Mutating a minibinder against a nuclear transport factor 2 family protein

The target is a nuclear transport factor 2 family protein from Undibacterium.

Target sequence: MEHAEKVALIQRYLDEYQAFHLVGMLDCLHEQVHFQYIANGSVQVSTEGKDAFRQLAEGSAGLFSARQQTITDLREEGDVMHADIAFRGTLAQATPDGLQAGTEIQLQGRSEFRFQDGCILSVSEIIG

Starting binder sequence: SREELIERMARLYEAMLDEARERGLNPLAGILAFYIIVYKRYADLDDFDEILREFRERYAARR

A model of the two together, with the target as the first chain:
């Protein structure tokens, strides 16, 4: 894939994420997609394949009534696209520890994307 | 205190897993939710990295 095609695919994936369009997100992903969530240098969540990703994404979507990942910087190194991400989410429900529905969450993180067969093959979300 | 915070984090971790299970959702979604909440609430603490590491050491068996 050309660099511009990778950028467009990442942006389409994030647009579908903001829109809560799970099928649209899945259409951007390789059947064997690998997902990781990395917190303070340690992998905390890992899935293999579209079905496992779908189940995770379904579960995670319910936390928010609104969500957005904005790319604040994007660069390609080797076969990896590195995105700096500004996350903003609005809680759909109160949390067990006392945050209320409607609470805004703003976090800074990074995502790494790899590609195969015109699809996103790997997504790593990194915080800390 | 650090101990009190780690105990609160442990209770939140279990609560997020329990909520995911009760809703028939992938429990990994509960783990994601846990980290989002913890970073929202506590990432500004001076010793957050140490607290998070100690939490993981004590609860690593829970994955």
């Amino acid at each position: 894939m050309e660099h511009a095609e990778k950028v467009a695919l990442i942006q389409r994936y994030l647009d579908e994420y903001q829109a809560f369009h799970l099928v649209g997100m899945l259409d951007c992903l390789h059947e064997q997609v690998h997902f990781q969530y990395i917190a303070n240098g340690s992998v905390q969540v890992s899935t293999e394949g579209k079905d496992a990703f779908r189940q995770l994404a379904e579960g995670s979507a319910g936390l928010f009534s609104a969500r957005q990942q904005t790319i604040t910087d994007l660069r390609e190194e080797g076969d990896v696209m590195h995105a700096d991400i500004a996350f903003r989410g609005t809680l759909a429900q109160a949390t067990p520890d006392g945050l209320q529905a409607g609470t805004e969450i703003q976090l800074q993180g990074r995502s790494e994307f790899r590609f195969q067969d015109g699809c996103i093959l790997s997504v790593s979300e990194i915080i800390g | 205190s650090r101990e009190e915070l780690i105990e609160r984090m442990a209770r939140l971790y279990e609560a997020m897993l329990d909520e995911a299970r009760e809703r028939g959702l992938n429990p990994l979604a509960g783990i994601l939710a846990f980290y989002i909440i913890v970073y929202k609430r506590y990432a500004d603490l001076d010793d957050f990295d140490e607290i998070l590491r100690e939490f993981r050491e004590r609860y690593a068996a829970r994955r």

All structures and effects on binding described here are computed predictions, not laboratory measurements.

Each variant is compared with the template, the best design so far, which is at first the starting binder. What happens on mutating Lys40 to Glu, in the binder's second helix? The lysine hydrogen bonds to the backbone of target Glu104 and rests against Ile105.

Prediction: Modelled affinity decreases sharply, and the template stays. The glutamate keeps the Ile105 contact but loses the hydrogen bond, and contacts shift elsewhere. Lysine can donate a hydrogen bond to a backbone carbonyl and a charged glutamate cannot, which may explain the loss.

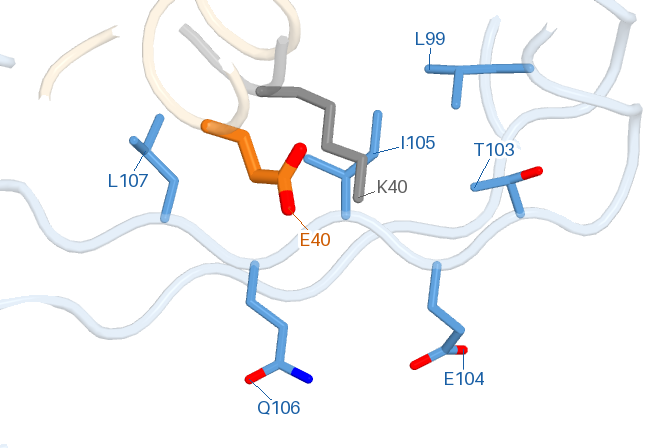
Binder Lys40 to Glu, with the old side chain in gray, the new one in orange, and target residues including Glu104 and Ile105 in blue. Dashes in these pictures mark polar contacts in a single prediction; some don't hold up in repeat predictions, and the text doesn't count them.

What does Ile36 to Tyr do? This isoleucine, also in the second helix, lies against target Phe64 and Ile105.

Prediction: The variant is a better predicted binder and becomes the template. Tyrosine keeps both contacts and adds target Leu63, Phe87 and Leu107. Its ring probably fills a hydrophobic pocket that isoleucine only partly occupied.

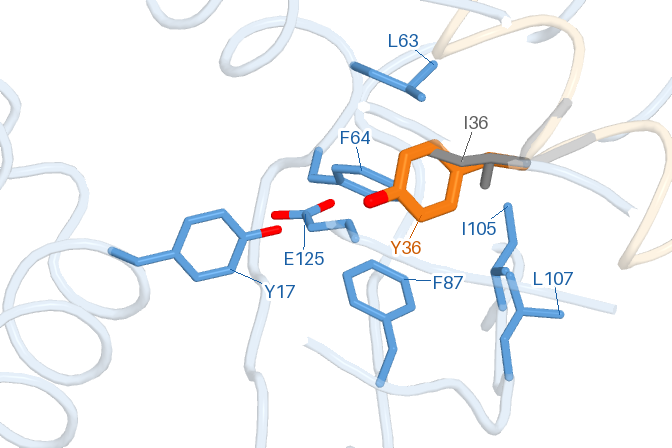
Binder Ile36 to Tyr, near target Leu63, Phe64, Phe87, Ile105 and Leu107.

How do Tyr36 to Trp and Tyr39 to Thr fare together? Tyr36 occupies that pocket, while Tyr39, a turn further along, hydrogen bonds to target Asn40 and touches Leu107, Ile127 and Gly128.

Prediction: Computed affinity decreases greatly, with no reliable bound structure, so neither mutation is kept. Tryptophan may be too large for the pocket, or threonine too short to replace a ring; the pair does not separate these possibilities.

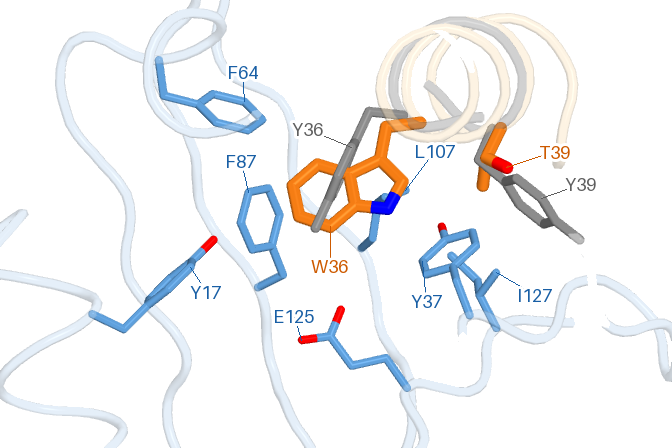
Binder Tyr36 to Trp and Tyr39 to Thr, laid onto the template's pose near target Phe64, Phe87, Leu107 and Ile127.

What about Arg63 to Met? This C-terminal binder residue only grazes target Gln44.

Prediction: This is a far poorer predicted binder, with no trustworthy pose, and it is dropped. So slight a contact does not explain the result.

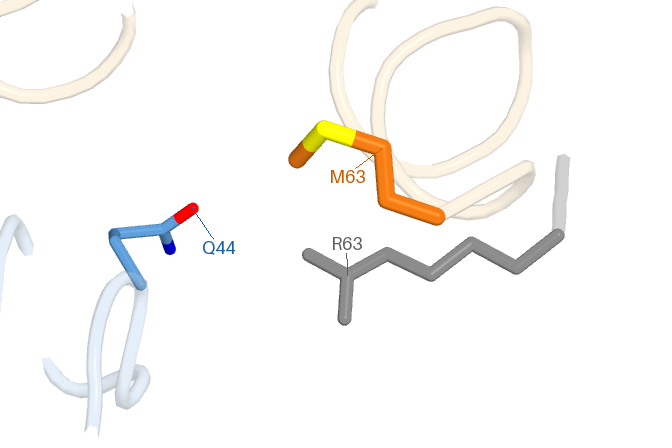
Binder Arg63 to Met, with target Gln44.

What follows from Leu28 to Phe? The leucine sits near the start of the binder's second helix, against target Val45.

Prediction: Predicted affinity decreases steeply and the binder cannot be placed with confidence, so Leu28 stays. There may be too little room for a rigid ring beside the target's strand.

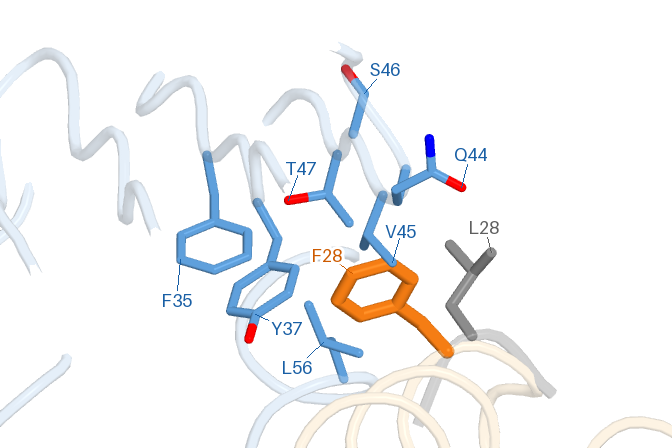
Binder Leu28 to Phe, laid onto the template's pose near target Val45, Thr47 and Leu56.

How does Leu32 to Gln compare? In the second helix, this leucine meets target Tyr37, Val45 and Leu56.

Prediction: The result is a much poorer predicted binder, which is set aside. Of those three partners, glutamine keeps only Tyr37, and the binder's Tyr36 loses touch with target Leu63. A polar amide likely suits this greasy patch poorly.

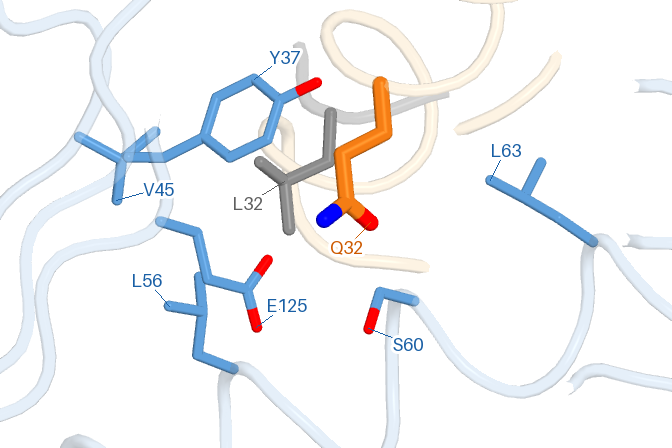
Binder Leu32 to Gln, near target Tyr37, Val45 and Leu56.

What is the effect of Ile31 to Val? The neighbouring isoleucine leans on target Val45.

Prediction: Predicted affinity is essentially unchanged, and the template keeps Ile31. Valine still reaches target Val45, so the extra carbon of isoleucine seems to matter little.

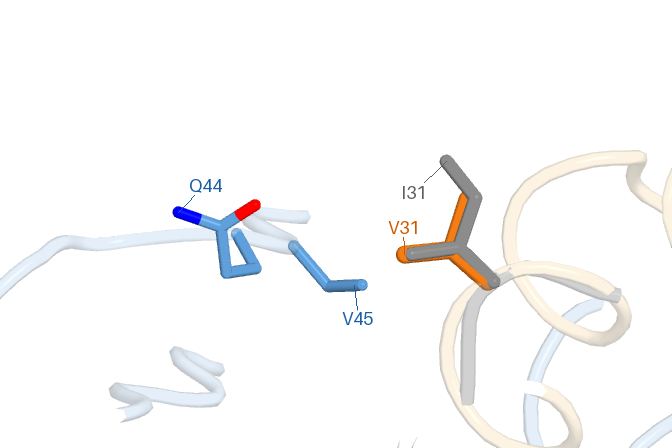
Binder Ile31 to Val, beside target Gln44 and Val45.

What happens with Asn26 to Pro plus Tyr39 to Arg? Asn26, in the loop before the binder's second helix, touches target Gln55. Tyr39 bonds to target Asn40 and covers Leu107, Ile127 and Gly128.

Prediction: Expected affinity decreases markedly, no dependable pose emerges, and the pair is discarded. Proline may distort the loop, or arginine may bring charge onto a largely nonpolar surface. Both variants lacking Tyr39 lose their pose, though each carries another mutation.

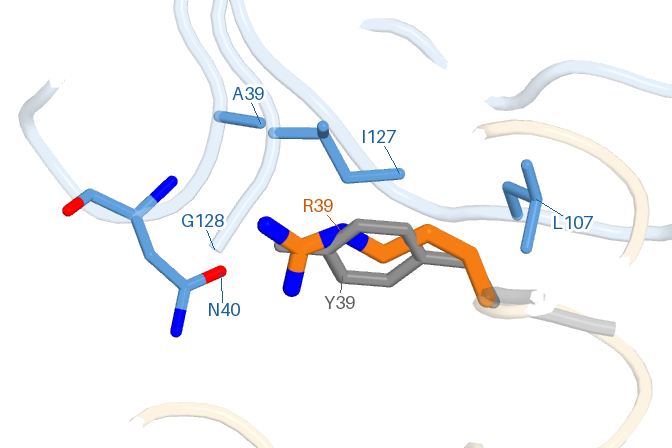
Binder Tyr39 to Arg, laid onto the template's pose near target Asn40, Leu107, Ile127 and Gly128.

How do Leu28 to Gly and Asp49 to Arg do as a pair? Leu28 touches target Val45, and Asp49, in the binder's third helix, hydrogen bonds to target Asn40.

Prediction: Predicted affinity increases, and both mutations enter the template. Gly28 only brushes target Val45 and Leu56, while the binder's Asn26 now reaches Leu56. Arg49 lies against target Asn40 and bonds to it through both side chain and backbone. The fuller hold on Asn40 could help, as could reduced crowding at position 28, but neither mutation is tested alone.

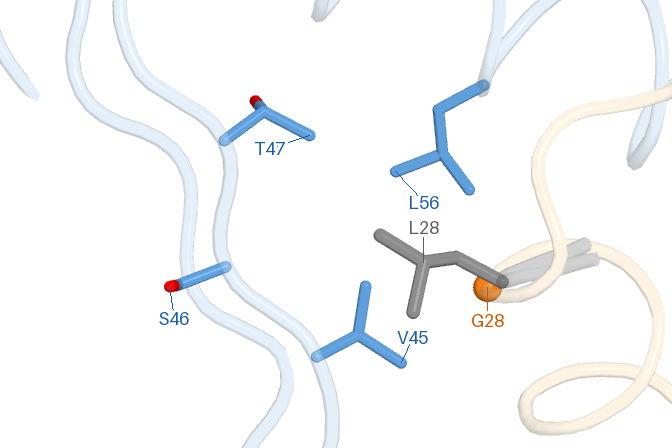
Binder Leu28 to Gly, near target Val45 and Leu56.

What do Lys40 to Glu and Leu52 to Asn do to this template? Lys40 engages the target's Glu104 backbone and Ile105, and Leu52, in the third helix, rests on target Asn40.

Prediction: They give a far poorer predicted binder and are not kept. Glu40 still touches target Ile105 but bonds to the backbone of Gln106 instead of Glu104, and Asn52 hardly reaches target Asn40. Losing the lysine plausibly contributes, since that mutation alone lowered predicted affinity.

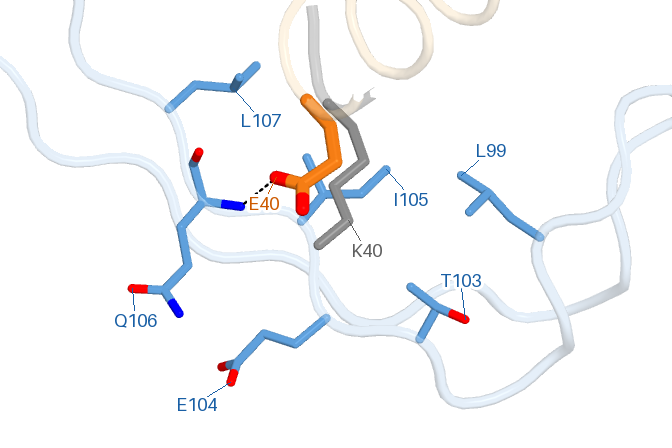
Binder Lys40 to Glu, near target Glu104, Ile105 and Gln106.

What about Ile31 to Leu with Arg41 to Met? Ile31 contacts target Val45. Arg41, in the second helix, lies against Asp97 and Leu99 of a target loop, forming a salt bridge with Asp97 and a hydrogen bond to its backbone.

Prediction: There is a large decrease in modelled affinity, so the template stands. Leu31 still meets target Val45, and Met41 touches both loop residues but makes neither polar interaction. The binder's Tyr42 gains a hydrogen bond to Asp97, apparently without compensating. The lost charge pair is the likelier cause, although the leucine may share in it.

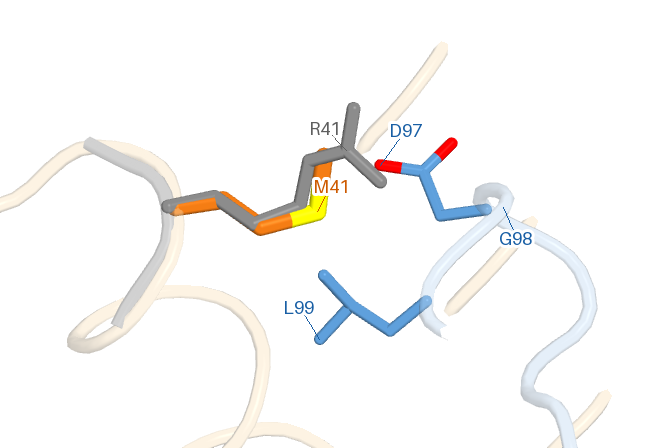
Binder Arg41 to Met, beside target Asp97, Gly98 and Leu99.

How does Leu32 to Phe fare? The leucine sits among target Tyr37, Val45 and Leu56.

Prediction: Computed affinity decreases, and Leu32 remains. The ring keeps target Tyr37 and Leu56 and adds Phe35 and Ser60, but gives up Val45. As glutamine also loses Val45, this site seems to need leucine's shape as well as its hydrophobicity.

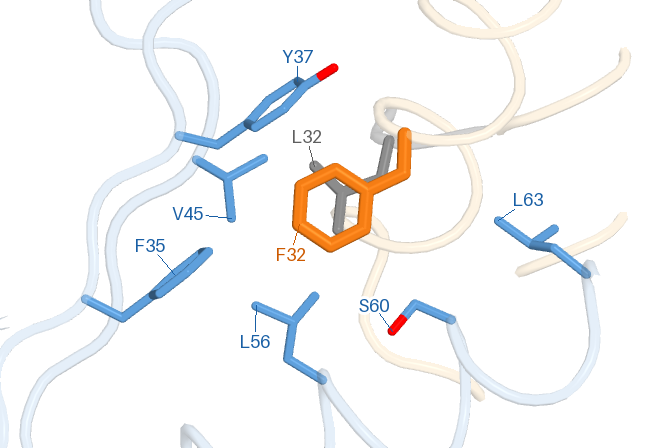
Binder Leu32 to Phe, among target Phe35, Tyr37, Val45, Leu56 and Ser60.

What results from Leu12 to Met with Lys40 to Glu? Leu12, in the binder's first helix, touches target Pro96 and Asp97, while Lys40 holds the Glu104 backbone and contacts Ile105.

Prediction: A poorer predicted binder results, and neither mutation is carried forward. Met12 keeps target Asp97 but loses Pro96, and Glu40 again trades the Glu104 backbone for that of Gln106. That substitute bond does not appear to make up for the lysine; the methionine's own effect is unclear.

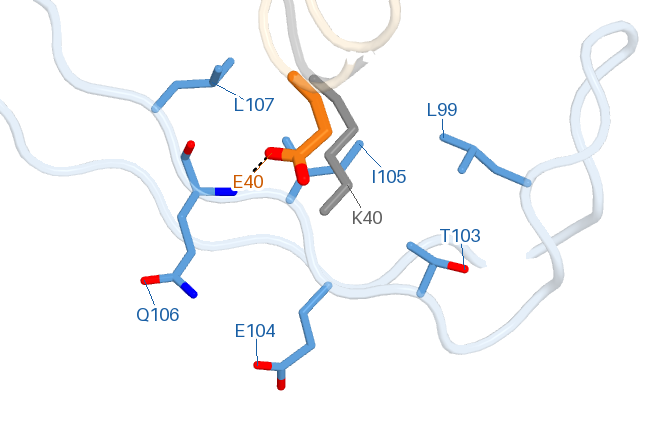
Binder Lys40 to Glu, with target Glu104, Ile105, Gln106 and Leu107.

What does Tyr35 to Asp do? This second-helix tyrosine lies across target Tyr37, Ala39 and Gln44, and hydrogen bonds to Gln44.

Prediction: Predicted affinity decreases, leaving the template as it is. Aspartate touches and hydrogen bonds to target Tyr37 but no longer reaches Ala39 or Gln44. A short, charged side chain probably cannot replace the ring's broad cover of these strands.

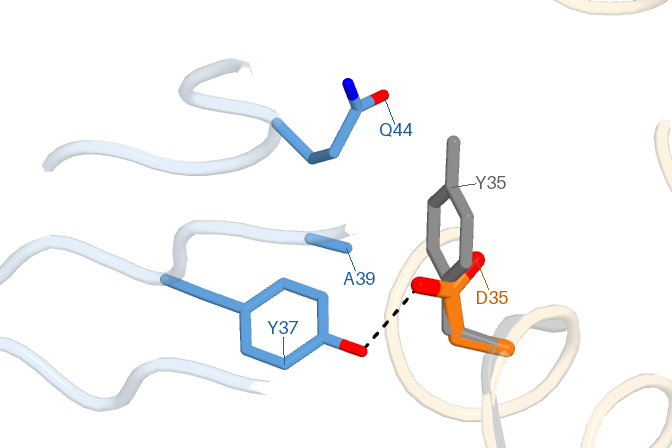
Binder Tyr35 to Asp, near target Tyr37, Ala39 and Gln44.

How does Arg41 to Tyr compare? The arginine pairs with the charge of target Asp97, bonds to its backbone and touches Leu99.

Prediction: The variant is a much poorer predicted binder and is dropped. Tyrosine touches both residues and hydrogen bonds to Asp97, but the salt bridge and backbone bond are gone. Together with the methionine variant, this suggests that contact without positive charge is not enough here.

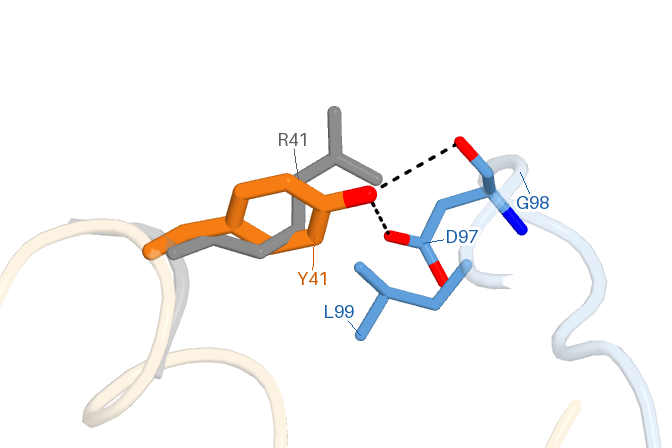
Binder Arg41 to Tyr, beside target Asp97, Gly98 and Leu99.

What happens with Ile37 to Pro and Arg49 to Tyr? The binder's Ile37, midway along the second helix, touches target Thr95, and Arg49 packs against and bonds to target Asn40.

Prediction: Modelled affinity decreases substantially, so both original residues stay. Pro37 still meets target Thr95. Tyr49 touches target Asn40 and Gly128 and keeps the backbone bond to Asn40, but loses the side-chain one. Proline may strain the main binding helix, though its effect cannot be separated from the tyrosine's.

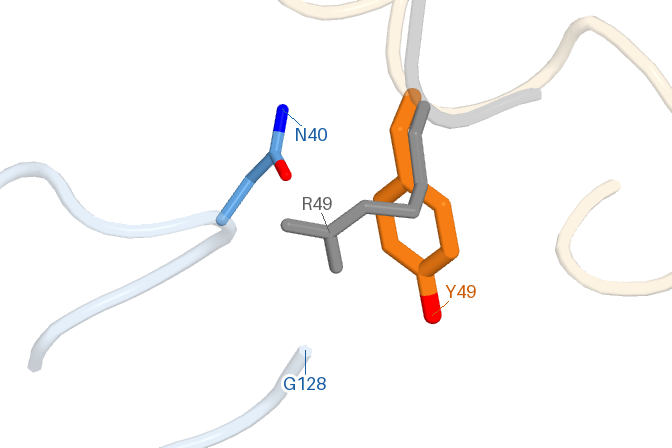
Binder Arg49 to Tyr, near target Asn40 and Gly128.

What do Met16 to Tyr and Arg56 to Gln do together? Met16, in the first helix, rests on target Pro96. Arg56, in the third, now only skims target Ser42 and Gln44.

Prediction: Predicted affinity increases, and this variant becomes the template. Tyr16 stays on target Pro96, and Gln56 hydrogen bonds to target Asn40 and the backbone of Ala39. The binder's Ile37 gains target Leu91 and Leu99, and its Tyr39 bonds to the Asn40 backbone, while Arg49 keeps only its backbone bond to Asn40. An aromatic ring often sits well on proline, and an amide suits these polar partners, so either mutation or both may be responsible.

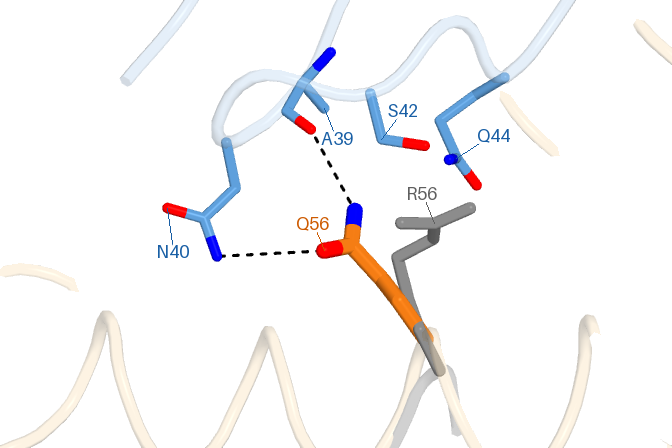
Binder Arg56 to Gln, near target Ala39, Asn40, Ser42 and Gln44.

The best design overall carries Met16 to Tyr, Leu28 to Gly, Ile36 to Tyr, Asp49 to Arg and Arg56 to Gln. It is a far better predicted binder than the starting design, and its interface is modelled with confidence.

Final binder sequence: SREELIERMARLYEAYLDEARERGLNPGAGILAFYYIVYKRYADLDDFREILREFQERYAARR

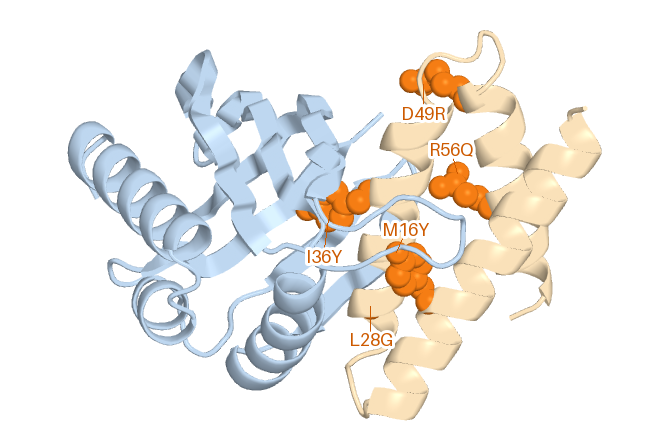
The final complex, with the target in pale blue, the binder in pale orange, and side chains that differ from the start as orange spheres.

For this target, the predictions favor an interface carried by the binder's second helix. They favor tyrosine at position 36, in the pocket of target Leu63, Phe64, Phe87 and Leu107, and leucine at 32, against target Tyr37 and Val45. Tyrosine at 35 covers the target's strands, as does tyrosine at 39, where the evidence comes only from paired mutations. Lysine at 40 suits the target's Glu104 backbone, and arginine at 41 suits Asp97. Position 31 accepts isoleucine or valine.

Around this core, with support only from pairs, the predictions favor glycine at 28 with arginine at 49, and tyrosine at 16 with glutamine at 56. These put a ring on target Pro96 and hydrogen-bonding partners around target Asn40. They disfavor phenylalanine at 28 or 32, glutamine at 32, acidic residues at 35 or 40, an uncharged residue at 41 and, for reasons the contacts leave unexplained, methionine at 63. Proline at 26 or 37 and tryptophan at 36 are also suspect, although none is tested alone.